Interviewer: Which target is this, and what is the starting point?

Designer: The target is the large ribosomal subunit protein uL18 from bacteria, possibly one domain of it.

Target sequence: MSTRLIKKNRSKKKLDYDQHVVVVYRSNKNIVAQLIEPKTKKTLATANSYQEKGTKIERSTKVGLKMADIIKKKKITKVLFDRNGYLYHGRVKALAESIRENNVNI

Starting nanobody, numbered sequentially: QVQLQESGGGLVQAGGSLRLSCAASGNLDNLVLMGWYRQAPGKEREFVAGIEDFEPPRYADSVKGRFTISRDNAKNTVYLQMNSLKPEDTAVYYCAVIKLDVYGSGEVLEYWGQGTQVTVSS

Modelled complex:
């Protein structure tokens, strides 16, 4: 079992909180944020980088901004951030910090 | 475990129209994006149009106003209506499905069709 998969399983265990969660997913070139409702585990929305321009970091920041707008439109004020087993740096950090900087408690 | 079947390509004169179809089958849980990319000879594959569950459709600047993407959710099929075609639209058009592997690897999964040729003659 890979180190990331072990970290992913730890992160998923923390999702027992009764809060909305933003989960991050990466590929080599792209990043996706998923907003979920923990009790039902329903996906409420996603935001992705596939049409965004710029560096990988800049595109990740744009995904965070898009997700923050979605969260605010849904009247959600606080979310938990699920790193999905990725380290909190680079693209993952840029996405999460963009959400925080756009007035979402994350 | 997603299979994509593209159809609708062909040869058309400039100013003409074509409609591409992409039927998706298999496990489409946690879908992020269904859309179209294209690749002209000697060029990189580029985004054309996409549909997301929670946002309006998006288009490349070069096709805005001429192309319309739509989806039939009951059939898991996405369509690309291409009007006012130009010779520079000549390319292989690829259907793409992007989904999340929530309970498996926890990664983004990208599925691509084999492509359908669109040729626009002047």
């Amino acid at each position: 079992m890979s180190t990331r998969l072990i970290k992913k399983n730890r992160s998923k265990k923390k999702l027992d909180y009764d809060q909305h969660v933003v989960v991050v997913y990466r590929s080599n070139k792209n990043i996706v944020a998923q907003l979920i409702e923990p009790k039902t585990k329903k996906t409420l929305a996603t935001a992705n980088s596939y049409q965004e321009k710029g560096t990988k970091i800049e595109r990740s920041t744009k995904v965070g901004l898009k997700m923050a707008d979605i969260i605010k439109k849904k009247k959600i004020t606080k979310v938990l951030f699920d790193r999905n087993g990725y380290l909190y740096h680079g693209r993952v950090k840029a996405l999460a910090e963009s959400i925080r900087e756009n007035n979402v408690n994350i | 475990q997603v299979q994509l079947q593209e159809s609708g390509g062909g040869l058309v004169q400039a100013g003409g129209s074509l409609r591409l179809s992409c039927a998706a089958s298999g496990n489409l849980d946690n879908l992020v994006l269904m859309g179209w990319y294209r690749q002209a000879p000697g060029k990189e594959r580029e985004f054309v149009a996409g549909i997301e569950d929670f946002e309006p459709p998006r288009y490349a600047d070069s096709v805005k106003g001429r192309f319309t993407i739509s989806r039939d959710n009951a059939k898991n099929t996405v369509y690309l209506q291409m009007n006012s075609l130009k010779p520079e639209d000549t390319a292989v058009y690829y259907c793409a499905v992007i989904k999340l592997d929530v309970y498996g690897s926890g990664e983004v999964l990208e599925y691509w069709g084999q492509g359908t040729q669109v040729t626009v003659s002047s």

Every structure and binding outcome discussed here is computed, not measured.

Interviewer: The first round joins E52F+I98Y+L100Q. In CDR2, E52 hydrogen-bonds to the target's N48 and Q51. In CDR3, I98 rests against Y50, and L100 sits against Y25, V32 and Q34. I'm tempted to drop this set. Would that mean missing a better binder?

Designer: No, drop it; predicted binding falls a long way, and the starting design remains the working design. The model can't place any of the three new side chains reliably, so contacts don't explain the loss. Nor can the blame be divided among three swaps made together.

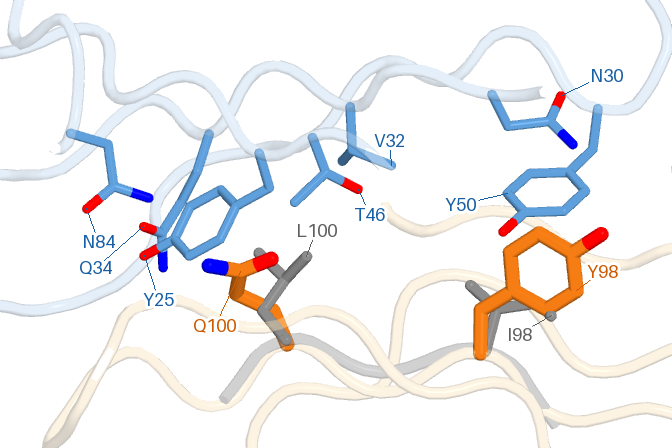
L100Q and I98Y near target residues Y25, V32, Q34 and Y50, with the old side chains gray, the new ones orange and the target's residues blue. These views use one predicted model apiece and draw its polar contacts as dashes; the description keeps to bonds found in a majority of the models.

Interviewer: Evaluate F54I: better binder, worse binder, or equivalent? F54 is in CDR2, against the target's L44 and A45.

Designer: Equivalent, by prediction, so the working design keeps F54. The isoleucine still meets A45 but trades L44 for I70. A likely reason is that one greasy side chain has replaced another on a largely greasy patch.

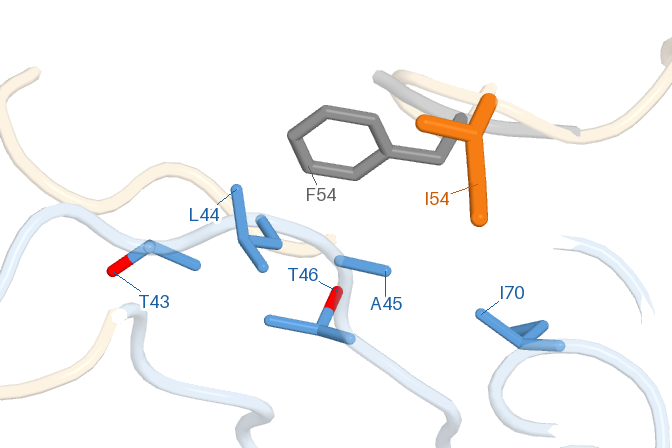
F54I beside target residues L44, A45 and I70.

Interviewer: Next is G106R, in CDR3. Glycine has no side chain to offer, but its backbone hydrogen-bonds to the target's N84. Would the G106R variant outcompete the working design?

Designer: Yes, plausibly it would; binding is predicted to improve, and G106R is carried forward. The backbone bond to N84 stays. The arginine side chain adds its own hydrogen bond to N84, a salt bridge with D82, and contact with K8 and N84. S105 loses a backbone hydrogen bond to R4 in the same model. The gain probably owes something to the pairing of opposite charges, arginine with aspartate.

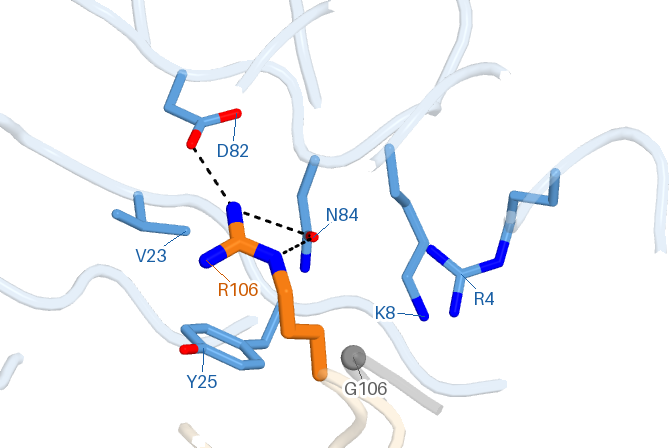
G106R near target residues K8, D82 and N84.

Interviewer: L33F+E52Y+R106K: keep or toss, binding-wise? L33, in CDR1, rests on the target's Y50. E52 hydrogen-bonds to N48 and Q51, and R106 has the D82 and N84 contacts you just described.

Designer: Toss; the modelled binding is far worse, and the working design is unchanged. F33 has only a faint contact with N48. Y52 lies against N48 and Q51 and hydrogen-bonds to Q51, while F54 picks up T46. K106 still touches K8 and N84 and keeps the backbone bond, but its salt bridge and side-chain hydrogen bond are gone. Losing the D82 pairing may contribute, though three swaps together can't prove it.

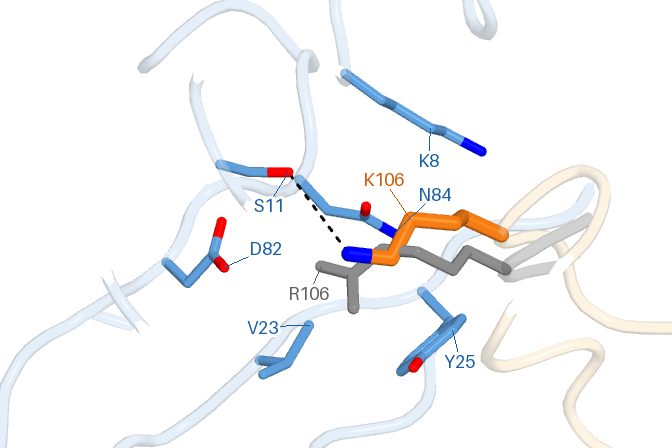
R106K near target residues K8, D82 and N84.

Interviewer: This round pairs V32M+L100M. The binder's V32, in CDR1, sits against the target's own V32 and N48; L100 covers Y25, V32 and Q34. I'm tempted to drop the pair. Would that cost us a better binder?

Designer: No, let it go; the prediction is much weaker binding, and the working design stands. Neither methionine gets a dependable position in the model, so the contacts can't say why. Methionine is greasy too, so polarity isn't an obvious explanation.

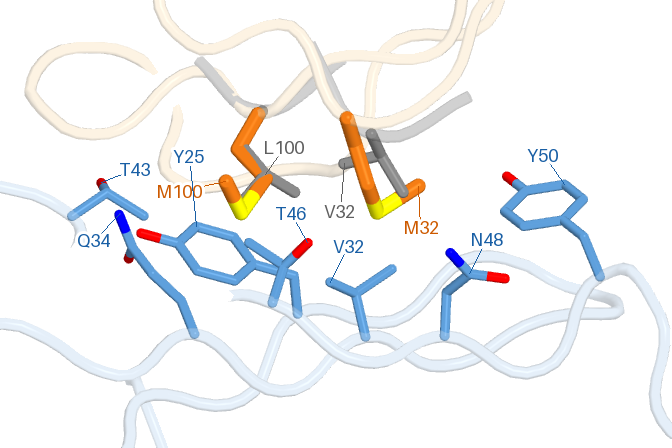
L100M and V32M near target residues Y25, V32, Q34 and N48.

Interviewer: Evaluate V32A+L100I, at the same two positions with the same starting contacts: better, worse, or equivalent?

Designer: Worse binder, by prediction, though not as drastically as the last pair. The working design stays. I100 keeps all of leucine's contacts. A32 loses its side-chain contacts and shows only a backbone hydrogen bond to N48. Elsewhere, E52 gains a salt bridge with the target's K66, and E110 loses a hydrogen bond to S27. Alanine's small size may leave too little surface at position 32, but the pair doesn't isolate that.

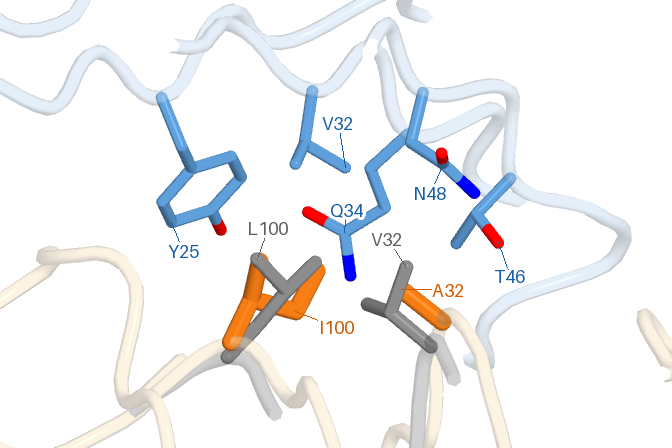
L100I and V32A near target residues Y25, V32, Q34 and N48.

Interviewer: Now R58L+V108I. R58, in CDR2, lies against the target's Q51, forms a salt bridge with the binder's own E52, and sits close to the target's K66. V108, in CDR3, touches Y25 and V32. Would this variant outcompete the working design?

Designer: Yes, plausibly; predicted binding improves, and both swaps are carried forward. L58 still covers Q51. I108 keeps Y25 and V32 and adds R26, while E110 loses its hydrogen bond to S27. Removing a positive charge from beside positively charged K66 is one likely benefit, but the two swaps weren't separated.

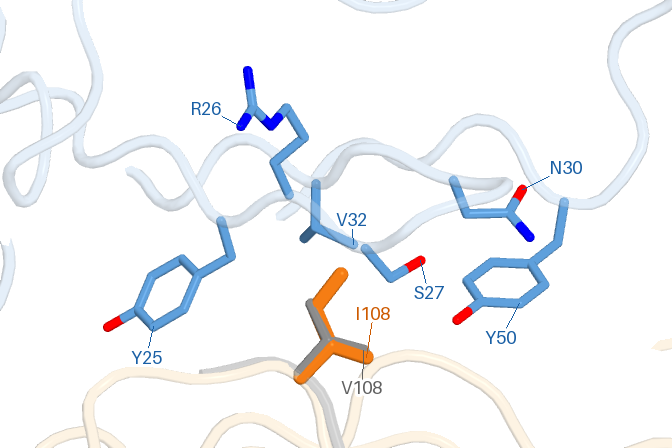
V108I near target residues Y25, R26 and V32.

Interviewer: V102I: keep or toss, binding-wise? V102 is in CDR3 and only grazes the target's Y25 and Q34.

Designer: Either; binding is predicted to be about the same, so the working design keeps valine. Isoleucine makes similarly slight contact with Y25 and Q34, plus T43. The extra bulk seems to find little more to hold.

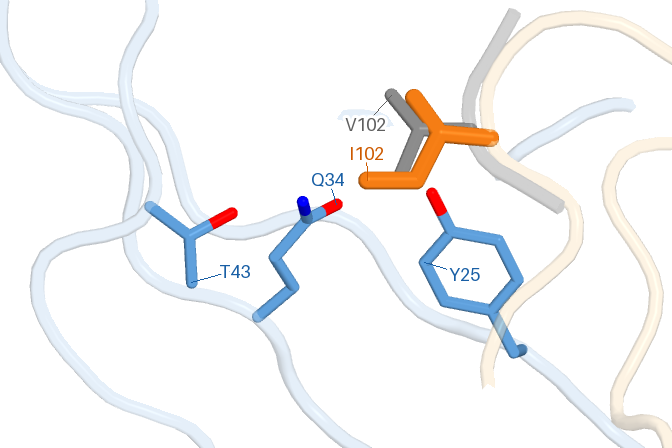
V102I near target residues Y25, Q34 and T43.

Interviewer: Y59T+E110W comes next. Y59, in CDR2, makes a backbone hydrogen bond to the target's Q51. E110, in CDR3, hydrogen-bonds to Y50 and rests on it. Would dropping this pair mean missing a better binder?

Designer: No, drop it; the model expects far weaker binding, and the working design is retained. T59 has no lasting contact with the target. W110 still rests on Y50 but no longer hydrogen-bonds to it. L33 loses Y50 and I108 loses R26, while Y103 gains a hydrogen bond to K41's backbone. The lost polar contact at 110 may matter, but the pair leaves the cause open.

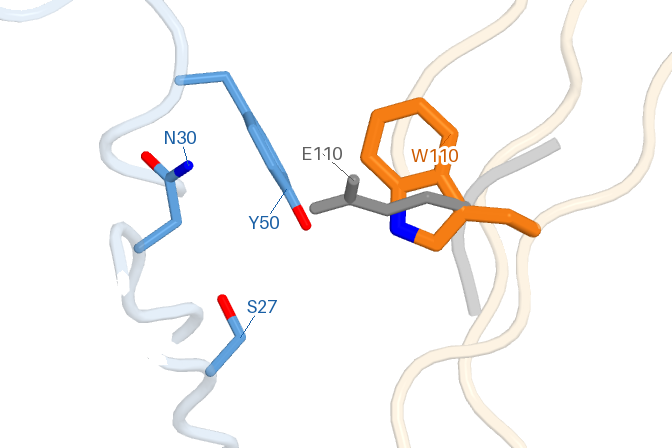
E110W near target residues S27, N30 and Y50.

Interviewer: Evaluate V32Y+I98L: better binder, worse binder, or equivalent? The binder's V32 touches the target's V32 and N48, and I98 rests on Y50.

Designer: Worse, and by a wide margin in the predictions; the working design doesn't change. Yet Y32 keeps both old contacts, adds T46 and hydrogen-bonds to N48, and L98 still meets Y50. Three more contacts appear: E44 with K29, F47 with Y50, and E52 with T46. Three also vanish: L100 with V32, I108 with R26, and E110's hydrogen bond to Y50. That mixed tally doesn't explain so large a drop.

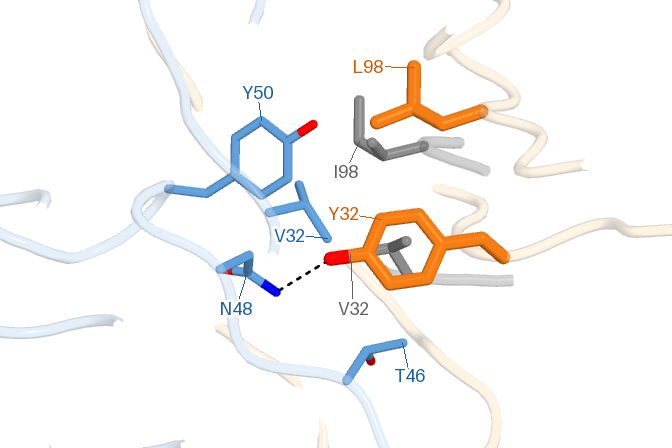
V32Y and I98L near target residues V32, T46, N48 and Y50.

Interviewer: F54S+R106P, then. F54 currently sits against the target's A45. R106 touches K8, K12 and N84, with its salt bridge to D82 and hydrogen bonds to N84. Would this variant outcompete the working design?

Designer: No, plausibly it would lose, and heavily, so the working design stays. S54 only skims L44 and A45. P106 moves to Y25 and loses every contact the arginine had. S105's backbone bond to K8 and E107's salt bridge with K8 go too. Proline has no charge to offer D82, a probable part of the loss, though serine's share is unknown.

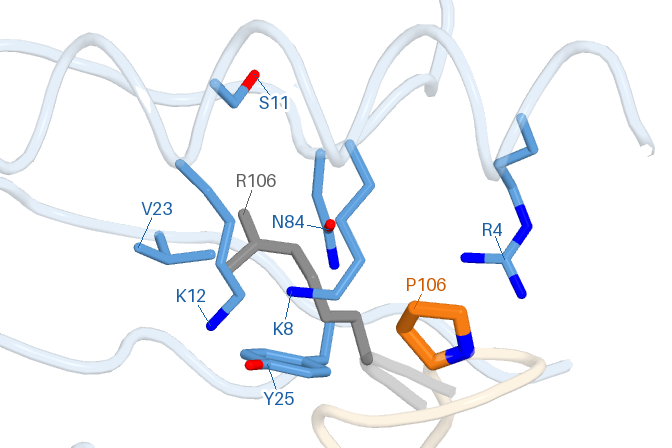
R106P near target residues K8, K12, Y25 and N84.

Interviewer: R106W: keep or toss, binding-wise? This time the arginine, with those same contacts, is the only residue changed.

Designer: Toss; binding is predicted to worsen, and R106 remains in the working design. Tryptophan lies against K8, K12, V23 and Y25, and the backbone bond to N84 survives. The salt bridge and the side-chain hydrogen bond don't. With no second swap to confuse matters, the likely reading is that broad aromatic contact doesn't make up for the lost charge pairing.

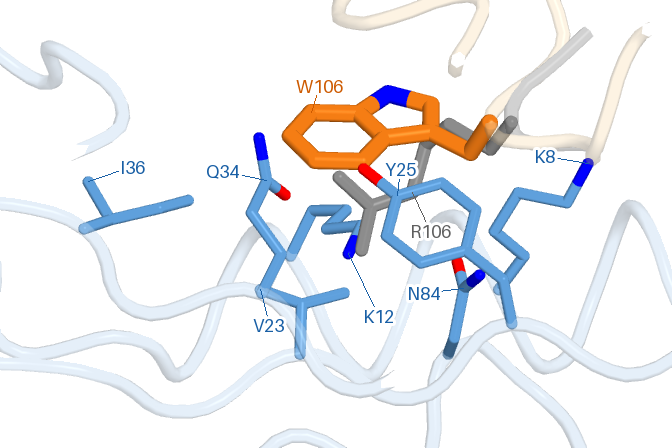
R106W near target residues K8, K12, V23, Y25 and N84.

Interviewer: I'm tempted to drop L58T+E107Q+E110Y. L58 covers the target's Q51, E107 in CDR3 forms salt bridges with R4 and K8, and E110 hydrogen-bonds to Y50 and rests on it. Would we be missing a better binder?

Designer: No, drop it; predicted binding declines, and the working design holds. T58 still touches Q51. Y110 stays on Y50 and hydrogen-bonds to both S27 and Y50. Q107 has only slight contact with Y25, and L33 loses Y50. Neutral glutamine can't form glutamate's salt bridges, which may contribute, but the three swaps can't be untangled.

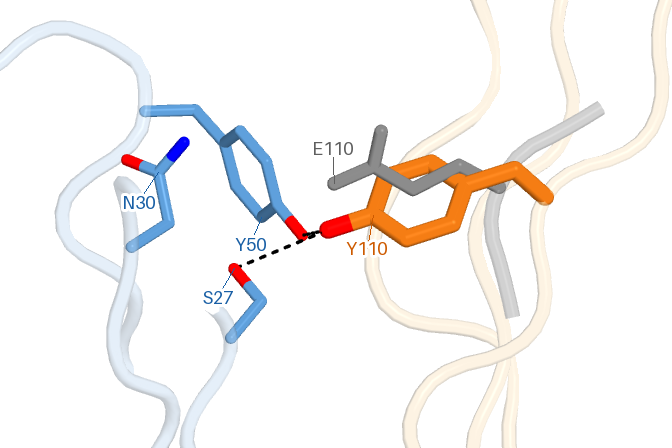
E110Y near target residues S27 and Y50.

Interviewer: Evaluate V32T+F54V+S105K: better, worse, or equivalent? The binder's V32 meets the target's V32 and N48, F54 meets A45, and S105, in CDR3, has a backbone hydrogen bond to K8.

Designer: Equivalent, in the predictions, so none of it is carried forward. T32 hydrogen-bonds to T46 and N48, rests on T46, and adds a backbone bond to N48. V54 has no lasting contact, K105 keeps the backbone bond, and E107 loses its salt bridges with R4 and K8. Threonine's new polar contacts may offset losses elsewhere, but that is only an inference.

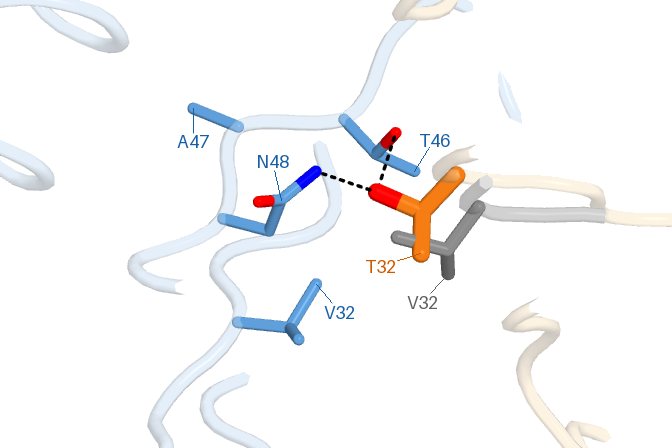
V32T near target residues V32, T46 and N48.

Interviewer: Would E52Q+D53E+V102I outcompete the working design? E52 hydrogen-bonds to the target's N48, its CDR2 neighbour D53 has no lasting contact, and V102 grazes Y25 and Q34.

Designer: Yes, plausibly it would; binding is predicted to improve, and all three swaps are carried forward. Q52 keeps the bond to N48, and E53 still reaches nothing. I102 now rests on Q34, F54 gains T43, and E55 gains I70. Glutamine evidently can make that polar contact without a charge. The source of the gain isn't isolated, though V102I alone came out level earlier.

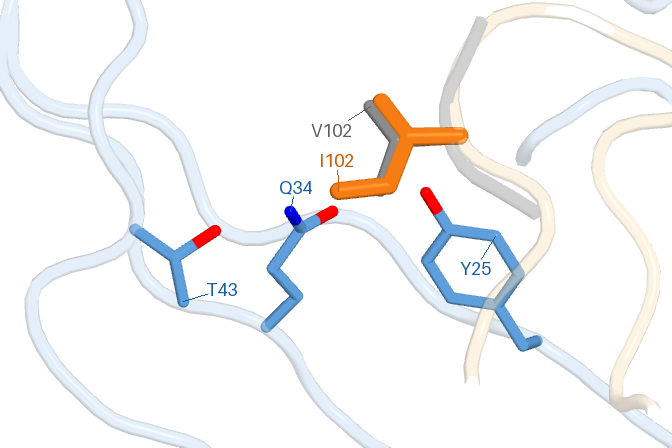
V102I near target residues Y25, Q34 and T43.

Interviewer: Y59L+R106T+I108L: keep or toss? Y59 just brushes the target's Q51. R106 pairs with D82 and bonds to N84, and I108 covers Y25, R26 and V32.

Designer: Toss; the modelled binding is worse, and the working design stays put. L59 gains a backbone bond to Q51, and L108 adds S27 and N30 to isoleucine's contacts. T106 has only a trace of contact with R4. I102 loses Q34 but gains a backbone bond to K8; S105 gains one to R4, which E107 also touches. Uncharged threonine can't pair with D82, a plausible factor among three swaps.

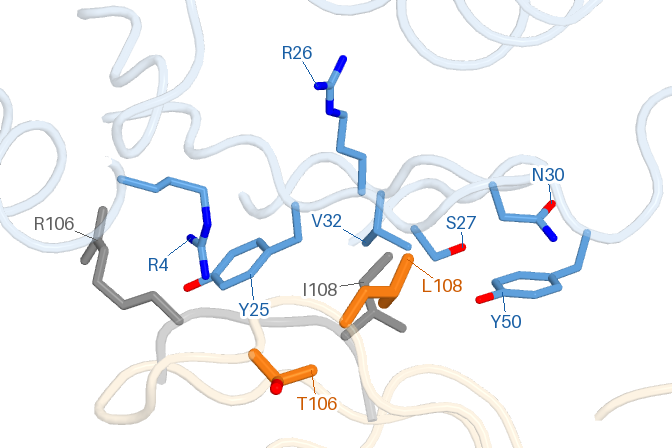
I108L and R106T near target residues R4, Y25, R26, S27, N30 and V32.

Interviewer: Another set is L58M+R106K+I108P. L58 covers the target's Q51, and R106 and I108 have the contacts just described. I'm tempted to drop it. Is there a better binder in there?

Designer: No, drop it; a large loss is predicted, with no change to the working design. M58 and P108 keep the contacts of the residues they replace. K106 touches N84 and Y86 and makes backbone bonds to R26 and Y86, but it loses D82 and sits near R4. V32 gains T46 and E107 gains R26 and S27, while F54 loses T43 and I102 loses Q34. Like charges at K106 and R4 may hurt, but the set doesn't isolate that.

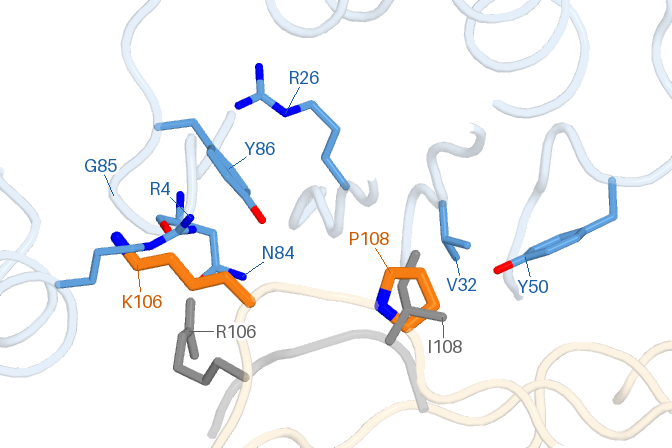
R106K and I108P near target residues R4, R26, V32, N84 and Y86.

Interviewer: Evaluate L58Y+L100N: better binder, worse binder, or equivalent? L58 rests on Q51, and L100 on the target's Y25, V32 and Q34.

Designer: Worse binder, and by a large margin in the predictions; the working design is kept. The whole pose shifts. Y58 stays on Q51 and hydrogen-bonds to K66. N100 hydrogen-bonds to Y25 and Q34 and still touches Y25, but loses V32. The binder's N30 gains T43, V32 gains T46, and I102 swaps Q34 for V23. F54 loses T43, and E55 loses I70. Polar asparagine probably suits the space beside V32 poorly, though Y58 may share the blame.

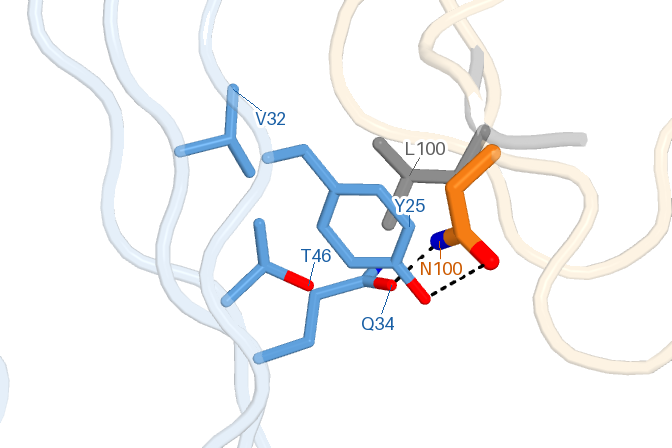
L100N near target residues Y25, V32 and Q34.

Interviewer: So which design comes out on top?

Designer: The one carrying E52Q, D53E, R58L, V102I, G106R and V108I, predicted to bind far better than the start.

Best design: QVQLQESGGGLVQAGGSLRLSCAASGNLDNLVLMGWYRQAPGKEREFVAGIQEFEPPLYADSVKGRFTISRDNAKNTVYLQMNSLKPEDTAVYYCAVIKLDIYGSREILEYWGQGTQVTVSS

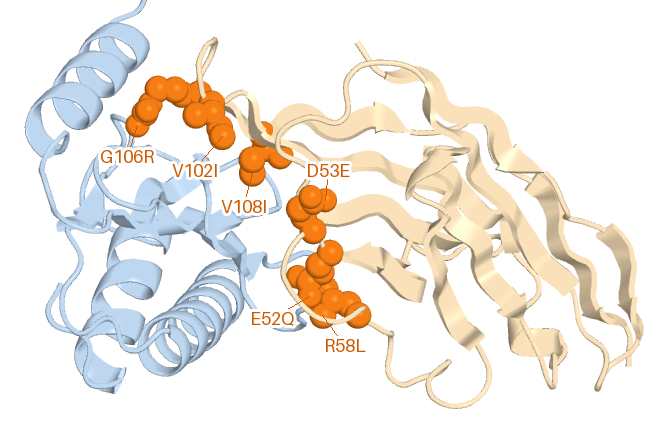
The whole complex, with the target pale blue, the binder pale orange and the side chains changed from the start shown as orange spheres.

Interviewer: What does this target want from a binder?

Designer: The predictions favor a greasy core with a few well-placed polar contacts. L100 is central, against the target's Y25, V32 and Q34. Glutamine, methionine, isoleucine and asparagine there all came in losing sets, though never alone. Beside it, I108 suits Y25, R26 and V32; leucine and proline appeared only in losing sets.

I98 and L33 both rest on Y50, and nothing tried at either position improved the predictions. At 32, valine is the safe choice, and threonine was tolerated in a mixed set. Position 54 wants a greasy residue near A45: isoleucine alone was level with phenylalanine, while serine came in a set that lost badly.

At 106, the predictions favor arginine, which pairs with D82 and bonds to N84. Tryptophan alone was worse, and lysine, proline and threonine all came in losing sets. E110 offers Y50 a polar contact as well as a surface. Q52 keeps a hydrogen bond to N48, while phenylalanine and tyrosine there came in losing sets.

Avoid placing positive charge near K66 or R4 without a partner; leucine at 58 is the favored choice. And don't judge a swap by its number of contacts: V32Y+I98L kept or extended its local contacts and was still predicted to lose badly.